# A Nanobody on the Surface of an Acyl-ACP Thioesterase

The surface covered in this study is a patch of β-strands, bordered by loops and a short helical segment, on an acyl-ACP thioesterase from Cyclobacteriaceae. The binder is a 113-residue nanobody. Structures and outcomes alike are computed rather than measured, with binding predicted from how a model scores the interface.

Target sequence: MPINQPFQYSKEFEVLSFQVDPKGNLRWASLGDLLQEVAWKHADSRDFGQALFDKGLVWVLSRFHIEVKKMPRWGDKIRVETAGRGVSKLFALREFSVSDASGNQLAWAMSAWLLLDINSKRPQRPAAVLPSELFDPIADENIVPARVEIPLIQDHHTRIKVLPSDLDMNNHVNNVSYIRWIEDVALSNEFSMSSLRINYLAEALCGEAIDIAATKVGNQTFISGMHEGKGIFAAAIE

Starting nanobody: QVQLQESGGGLVQAGGSLRLSCAASGNINSLFRMGWYRQAPGKEREFVAAIYLSGSTKYADSVKGRFTISRDNAKNTVYLQMNSLKPEDTAVYYCASTSKKYWGQGTQVTVSS

Co-folded model of the target and the binder:
């Protein structure tokens, strides 16, 4: 019998003026910031953050799938809930729910994380290096965010330069900087965006040029980021 | 609370078609991922198809090209159109939401050879 799997951690926010677009809607990158912050707060409260770093391990976001029914607006109070959803092969899964003050769900997300050895940069199997009670039960592979397959031929080419403002506190391109680049492509080309799937393929360095291409296929728009022929990210929006 | 109820199961000849329906008692717009699972006698429940609020879909390899999942948010209903049915599709089919972990009671599909 399936059982109800409640969320394990929550935090309330007010949507602030610097988090919204010109129309007053929460930006996709700002949503990503809130989801990641709640994930970090939950991980820290369970000693999954600093204690793992001390053991030479770090979590890295690999795939993110976000669905938005209605973006909250400037001044709205929202609740972000999160929970770990087990492990499938190398991926540790984390689910999110965003709701308004009345309890209506506004957005949902599923994330897939890799546990990396800090020195070798190689993914570790969470079940092999962490206590088994932390990753029970094993997740069904069907809930893992899908790999994004970029069409062979792409349109709508542009180029951006990675700027210092794109970096996080670890001197890596912030995961939400990719989301901001994707949202800018969507806005510039009038592509609709109620769903985002992104695969983070490789890190980009400050000063590097990223070639971004987009192609609409049916109801989906596929967006890739490349640096000198190497895939940096692959995304699909609808 | 959302309750899910499947219908549309039955006996069908190999090569035939069936359309399953999953009616929800609440607002399905709050259920960001809806899916179909199936369980054959003596086997574990397996994933069949999922649909997200956006309309994006995911299918098990065994049903790709034959089955189509869809949702009608206005009617609070999820559908599974099953074409080119094979005897190995015989199972109890369950409608489910993975975001809130709601499950239906199941509907039997039997495909005769």
């Amino acid at each position: 019998m399936p059982i109800n799997q409640p969320f394990q951690y929550s935090k309330e926010f007010e949507v602030l003026s610097f988090q919204v677009d010109p129309k007053g809607n929460l930006r996709w990158a700002s949503l990503g910031d809130l989801l990641q912050e709640v994930a970090w707060k939950h991980a820290d409260s369970r000693d999954f953050g600093q204690a793992l770093f001390d053991k030479g391990l770090v979590w890295v976001l690999s795939r993110f799938h976000i669905e938005v029914k209605k973006m909250p607006r400037w001044g709205d109070k929202i609740r972000v809930e999160t929970a770990g959803r087990g492990v499938s092969k190398l991926f540790a899964l984390r689910e999110f729910s965003v709701s308004d003050a009345s309890g209506n769900q506004l957005a949902w997300a599923m994330s897939a994380w890799l546990l990396l050895d800090i020195n070798s940069k190689r993914p570790q199997r969470p079940a092999a290096v962490l206590p088994s009670e932390l990753f029970d039960p094993i997740a069904d592979e069907n809930i893992v965010p899908a790999r994004v397959e970029i069409p062979l031929i792409q349109d709508h080419h542009t180029r951006i330069k990675v700027l210092p403002s794109d970096l996080d506190m670890n001197n890596h391109v912030n995961n939400v900087s990719y989301i901001r680049w994707i949202e800018d492509v969507a806005l510039s080309n009038e592509f609709s965006m109620s769903s985002l799937r992104i695969n983070y393929l490789a890190e980009a360095l400050c000063g590097e040029a990223i070639d971004i291409a987009a192609t609409k296929v049916g109801n989906q728009t596929f967006i890739s980021g490349m640096h000198e022929g190497k895939g940096i990210f692959a995304a699909a929006i609808e | 609370q959302v309750q899910l109820q499947e219908s549309g199961g039955g006996l069908v000849q190999a090569g035939g078609s069936l359309r399953l329906s999953c009616a929800a008692s609440g607002n399905i717009n709050s259920l960001f991922r809806m899916g179909w699972y199936r369980q054959a006698p003596g086997k574990e429940r397996e994933f069949v198809a999922a649909i997200y609020l956006s309309g994006s879909t995911k299918y098990a390899d065994s049903v790709k090209g034959r089955f189509t999942i869809s949702r009608d948010n206005a009617k609070n209903t999820v559908y599974l159109q099953m074409n080119s049915l094979k005897p190995e599709d015989t199972a109890v089919y369950y409608c489910a939401s993975t975001s809130k972990k709601y499950w239906g009671q199941g509907t039997q599909v039997t495909v005769s050879s």

Residues are numbered sequentially along each chain, not by an antibody convention. At the outset, the binder's Phe32 (CDR1) and Tyr52 (CDR2) lie across the strands, both touching the target's Glu67 and Trp108. The binder's Arg33, Tyr37 and Lys58 form hydrogen bonds with target Asn142 in the helix. Each round makes substitutions in the current lead, the best design so far, and is judged against it.

## 1. Lys100Pro

Lys100Pro is predicted to boost binding and gives a new lead. In CDR3, the lysine only grazes the target's Asn4, and the proline just brushes Pro2 and Asn4. Such faint contacts do not explain the gain, although proline may help by restricting the loop's flexibility.

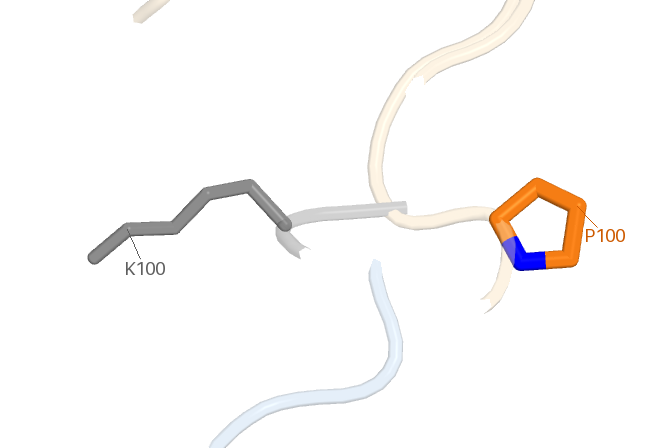
Lys100Pro, with the old binder laid onto the new pose, has no target residue near enough to draw; close-ups show old side chains in gray, new ones in orange and target residues in blue. Each close-up shows one of several predicted models, with close polar atoms joined by dashes; the text follows the consensus of the predictions, so the two can differ.

## 2. Asn29Ser + Arg33Gly + Thr98Ile + Lys101Leu

With Asn29Ser + Arg33Gly + Thr98Ile + Lys101Leu, predicted binding is much weaker, and the lead stands. In the lead's CDR1, Asn29 hydrogen-bonds to the backbone of target Gly103, and Arg33 to Asn142. In CDR3, Thr98 rests against target Trp108, while Lys101 skims the N-terminal segment. The variant cannot be placed reliably, and no single substitution can be blamed.

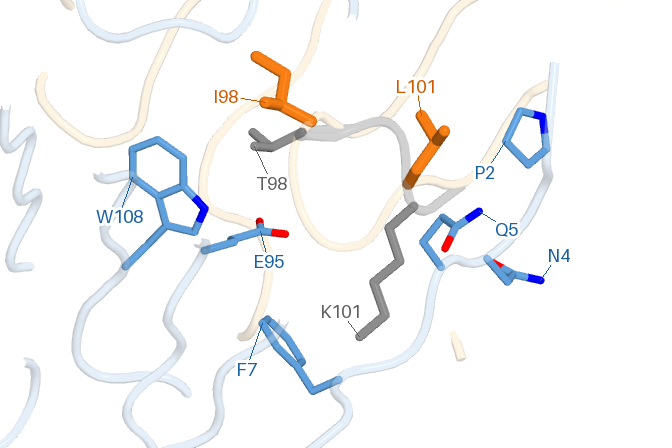
Lys101Leu and Thr98Ile, laid onto the earlier pose, are shown with target Asn4, Phe7, Glu95 and Trp108.

## 3. Ser56Val

Ser56Val ranks better and is carried forward. This CDR2 position trades a hydrogen bond with target Glu238 for contact with Arg197. Arginine has a hydrocarbon stem beneath its charged tip, and nonpolar contact there may be worth more than a hydrogen bond that must compete with water.

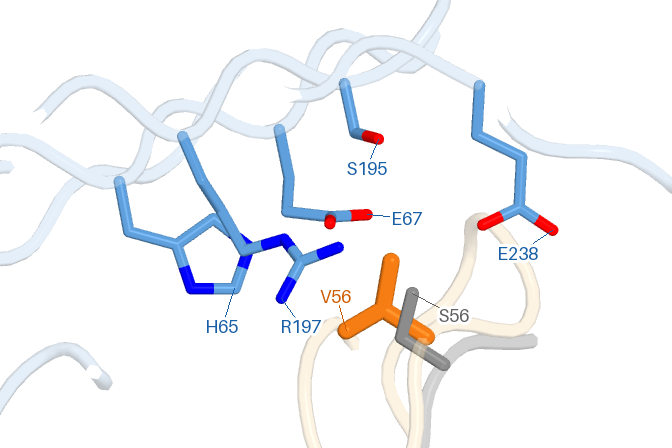
Ser56Val is shown with target His65, Glu67, Ser195, Arg197 and Glu238.

## 4. Asn29Ser + Arg33Gly

Asn29Ser + Arg33Gly is far inferior by the score and is discarded. The binder's Asn29 now has only glancing contacts around target Gly103 to Gln105, whereas Arg33 hydrogen-bonds to Asn142 through both its backbone and its side chain. The variant's position is uncertain. Glycine, which removes an interface side chain altogether and loosens the backbone, is the likelier cause, but this pair does not isolate it.

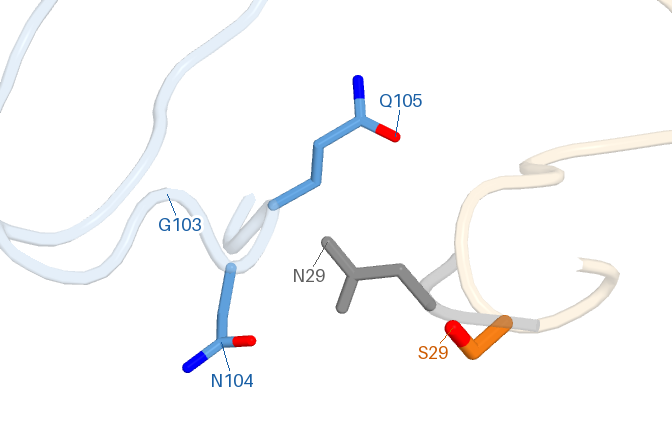
Asn29Ser is shown beside target Gly103, Asn104 and Gln105.

## 5. Phe32Asn + Ser54Ala + Ser99Asn + Lys101Ile

Phe32Asn + Ser54Ala + Ser99Asn + Lys101Ile is predicted to diminish binding sharply, so the lead is kept. No dependable complex emerges. In the lead, Phe32 covers target Glu67, Lys69, Gln105, Ala107 and Trp108, and Ser54 hydrogen-bonds to Glu67. The two CDR3 residues make only marginal contacts. Replacing a broad aromatic ring with a small amide is a plausible source of the loss, though the other three changes may contribute.

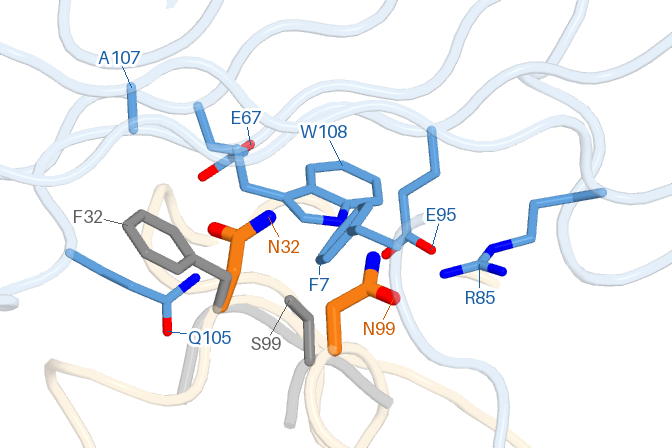
Phe32Asn and Ser99Asn, laid onto the earlier pose, appear with target Glu67, Glu95, Gln105, Ala107 and Trp108.

## 6. Ser99Lys

Ser99Lys ranks much worse and is dropped. The serine lies at the limit of contact with target Phe7, Glu95, Gln105 and Trp108. The lysine reaches Phe7, Ser97 and Gln105 and hydrogen-bonds to Ser97, while the binder's Lys58 gains a bond to the Glu141 backbone. These added contacts do not account for the loss. A long, charged side chain may be costly to accommodate in this partly aromatic site.

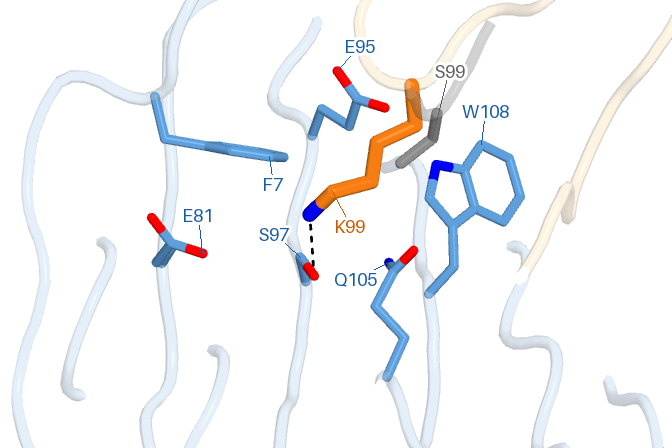
Ser99Lys is shown with target Phe7, Glu95, Ser97, Gln105 and Trp108.

## 7. Leu53Trp

Leu53Trp leaves predicted binding about the same, and the lead keeps its leucine. Both side chains at this CDR2 position lean on target Lys69. Either can presumably cover the lysine's hydrocarbon chain, and the larger ring finds no additional partner.

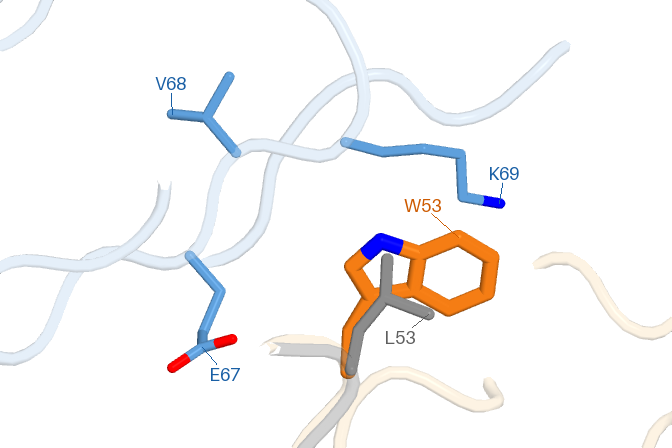
Leu53Trp is shown next to target Glu67, Val68 and Lys69.

## 8. Asn29Ser + Ser30Thr

Asn29Ser + Ser30Thr is level with the lead by the score and is not adopted. Residue 29 remains peripheral, with serine just reaching target Gln105. Residue 30 exchanges a faint contact with Gln105 for packing and a hydrogen bond at Lys69, with no net benefit. Since Ser29 is tolerated here, suspicion for round 4 falls more heavily on Arg33Gly.

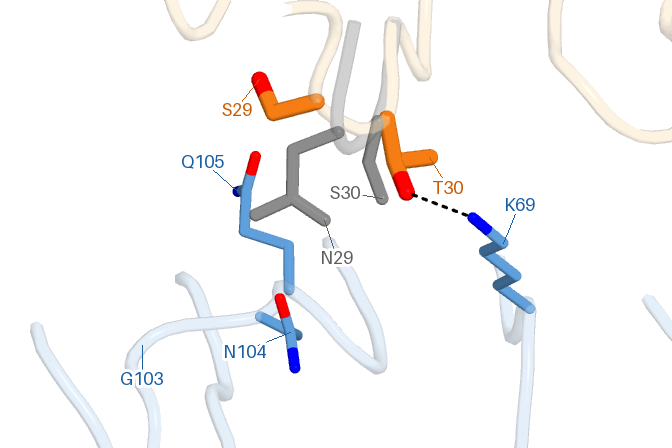
Ser30Thr and Asn29Ser are shown with target Lys69, Gly103, Asn104 and Gln105.

## 9. Ser30Trp + Tyr52Arg

Predicted binding is far weaker with Ser30Trp + Tyr52Arg, and the lead is unchanged. The binder's Ser30 scarcely meets target Gln105, but Tyr52 lies against His65, Glu67 and Trp108. The model cannot settle on a placement for the variant. Arginine may be a poor replacement for the ring, despite the nearby glutamate, or tryptophan may crowd CDR1.

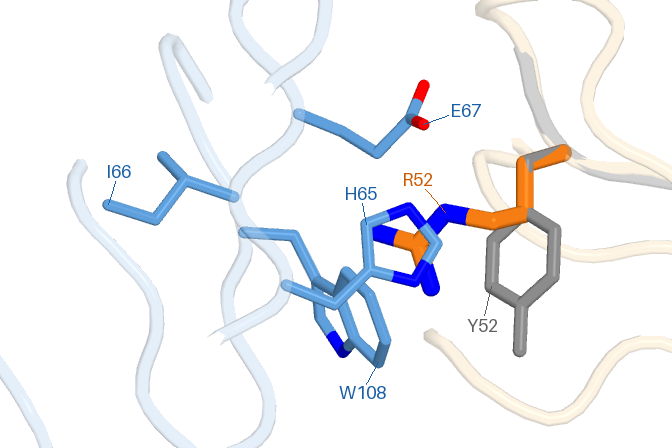
Tyr52Arg, laid onto the earlier pose, is shown with target His65, Ile66, Glu67 and Trp108.

## 10. Asn29Ser + Leu53Trp + Ser99Thr + Lys101Arg

Asn29Ser + Leu53Trp + Ser99Thr + Lys101Arg is superior by the score, and all four enter the lead. Ser29 still grazes target Gln105, and Trp53 still rests on Lys69. The larger differences lie in CDR3, where Thr99 now sits against target Ile143. Lys101 had only skimmed Ile3 and Gln5, whereas Arg101 hydrogen-bonds to the Gln5 backbone and forms a salt bridge with Glu95, although it also approaches the like charge of Arg85.

Ser29 and Trp53 brought no gain in rounds 7 and 8, so the CDR3 pair probably matters more, but neither member is tested alone.

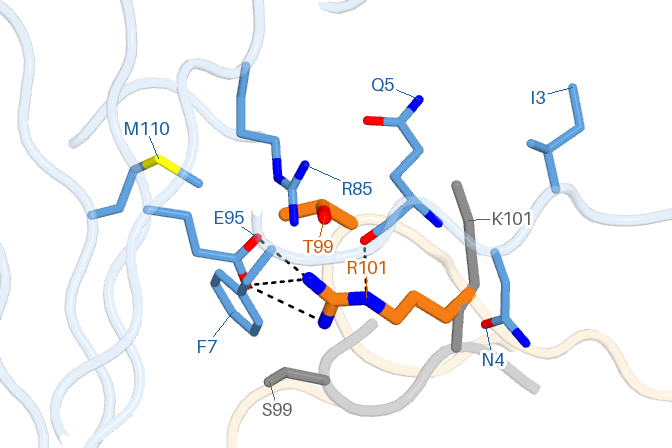
Lys101Arg and Ser99Thr are shown with target Ile3, Gln5, Phe7, Arg85 and Glu95.

## 11. Thr98Ile

Thr98Ile ranks worse and is set aside. The threonine lightly touches target Glu95 and Trp108, and the isoleucine touches Ile143 just as lightly. The contacts offer little explanation, beyond suggesting that the added nonpolar bulk finds no snug fit in this lead.

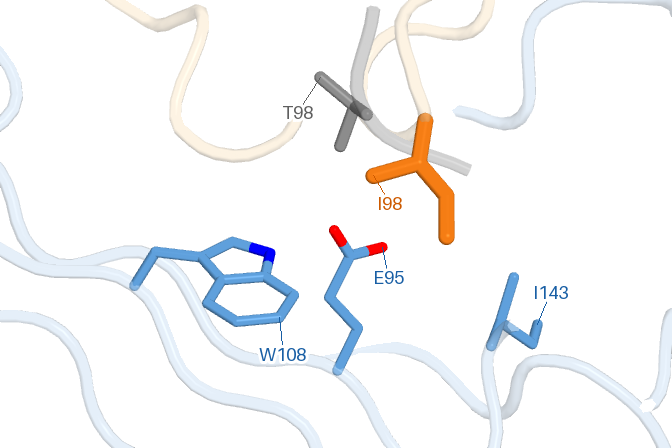
Thr98Ile is shown with target Glu95, Trp108 and Ile143.

## 12. Lys58Asn

Lys58Asn makes little difference to predicted binding, and lysine stays. From CDR2, it contacts target Asn142 and hydrogen-bonds to the backbones of Asn142 and Val144. The shorter asparagine hardly reaches Asn142. Those bonds apparently contribute little, perhaps because water can replace them.

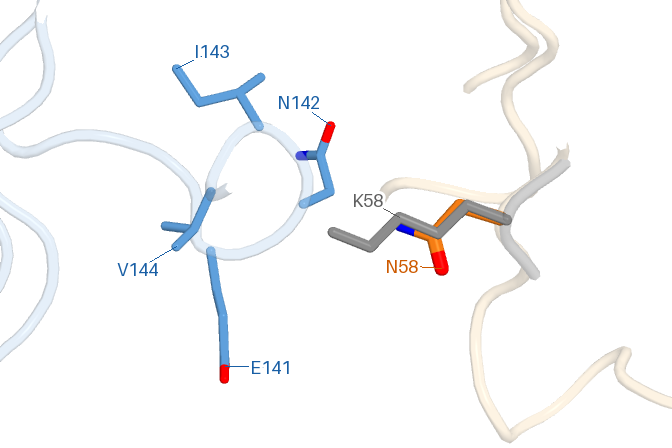
Lys58Asn is shown beside target Glu141, Asn142, Ile143 and Val144.

## 13. Arg33Ile + Thr98Leu

With Arg33Ile + Thr98Leu, predicted binding is stronger, and the pair joins the current lead. Residue 33 gives up its hydrogen bonds to target Asn142 and instead nestles against Trp108 and Ile143. Residue 98, formerly in faint contact with Glu95 and Trp108, also settles onto Ile143. Elsewhere, the binder's Ile28, Ser29 and Tyr37 gain hydrogen bonds to target Lys69, Gln105 and Asp140, respectively, while its Trp103 loses contact with Pro2.

The two side chains appear to complete a hydrophobic cluster, and the credit belongs to the pair. Arginine is evidently dispensable at 33, so glycine's likely fault was leaving the space empty. Leu98 may differ from Ile98 because of its shape or its new neighbor.

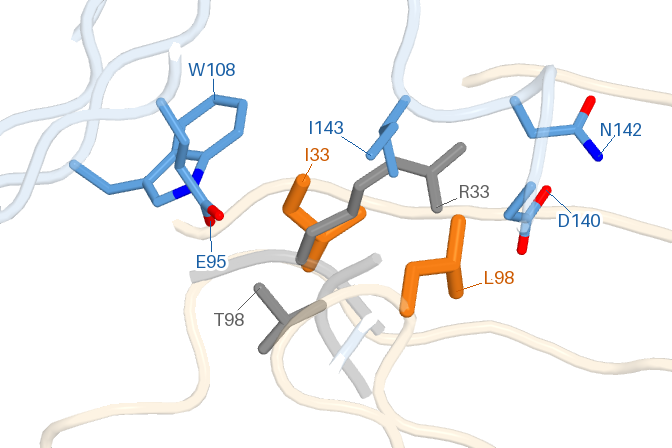
Arg33Ile and Thr98Leu are shown with target Glu95, Trp108, Asp140, Asn142 and Ile143.

## 14. Arg101Phe

Arg101Phe is predicted to diminish binding and is not retained. In this lead, Arg101 lies against target Ile3 and Asp140, and its salt bridge is now with Asp140. Phenylalanine keeps the backbone hydrogen bond to Asn4 and touches Pro2, but cannot pair with a charge. The binder's Trp103 gains contact with target Met1, while Phe32 loses Leu106. The missing salt bridge is the most plausible cause.

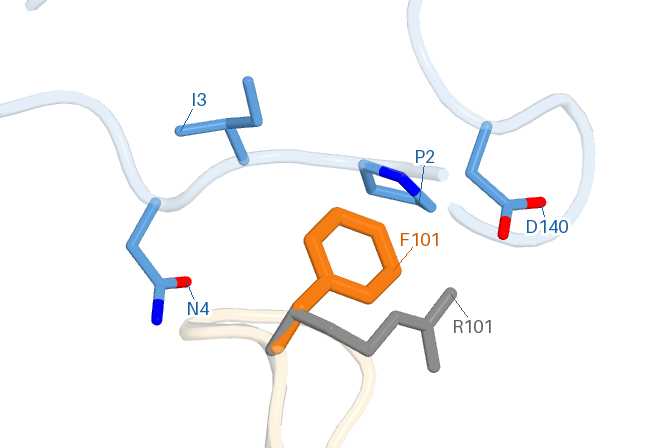
Arg101Phe is shown with target Pro2, Ile3, Asn4 and Asp140.

## 15. Ser54Gly

Ser54Gly ranks about equal with the lead, which keeps its serine. Glycine forfeits the side-chain hydrogen bonds to target Glu67 and Ser195, along with packing against Ser194 and Ser195. The backbone hydrogen bond to Glu67 survives, suggesting that the main chain matters more here than the hydroxyl.

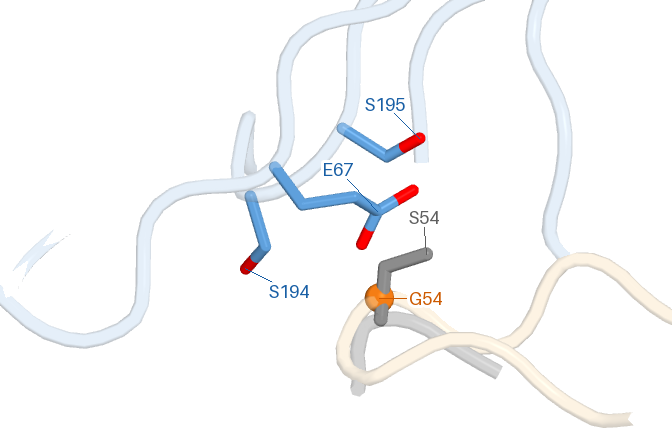
Ser54Gly is shown with target Glu67, Ser194 and Ser195.

## The resulting design

The best design is the lead from round 13, carrying Asn29Ser + Arg33Ile + Leu53Trp + Ser56Val + Thr98Leu + Ser99Thr + Lys100Pro + Lys101Arg. It ranks far better than the starting nanobody, and its interface is predicted with confidence.

Final nanobody: QVQLQESGGGLVQAGGSLRLSCAASGNISSLFIMGWYRQAPGKEREFVAAIYWSGVTKYADSVKGRFTISRDNAKNTVYLQMNSLKPEDTAVYYCASLTPRYWGQGTQVTVSS

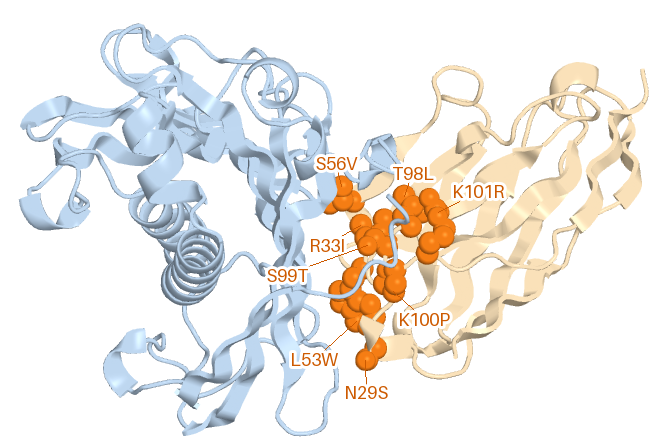
The final complex shows the target in pale blue, the binder in pale orange and side chains that differ from the start as orange spheres.

## What this target wants from a binder

The predictions favor nonpolar coverage of the target's Trp108 and Ile143. The binder's Phe32 and Tyr52 lay aromatic rings over the strands around Glu67 and Trp108, while Ile33, Leu98 and Thr99 gather around Ile143. The case for the two rings rests on their contacts and on combined substitutions.

Around this core, the predictions favor valine at binder position 56 against target Arg197, proline at 100, and arginine at 101 within reach of Asp140 or Glu95. Position 54 hydrogen-bonds to Glu67 through its backbone, even as glycine. Position 53 accepts leucine or tryptophan against Lys69, and 58 accepts lysine or asparagine.

The changes to avoid are lysine at 99, phenylalanine at 101, isoleucine at 98 alongside Arg33, and probably glycine at 33 or polar replacements for the rings at 32 and 52. Extra hydrogen bonds alone are a poor guide to predicted binding on this surface.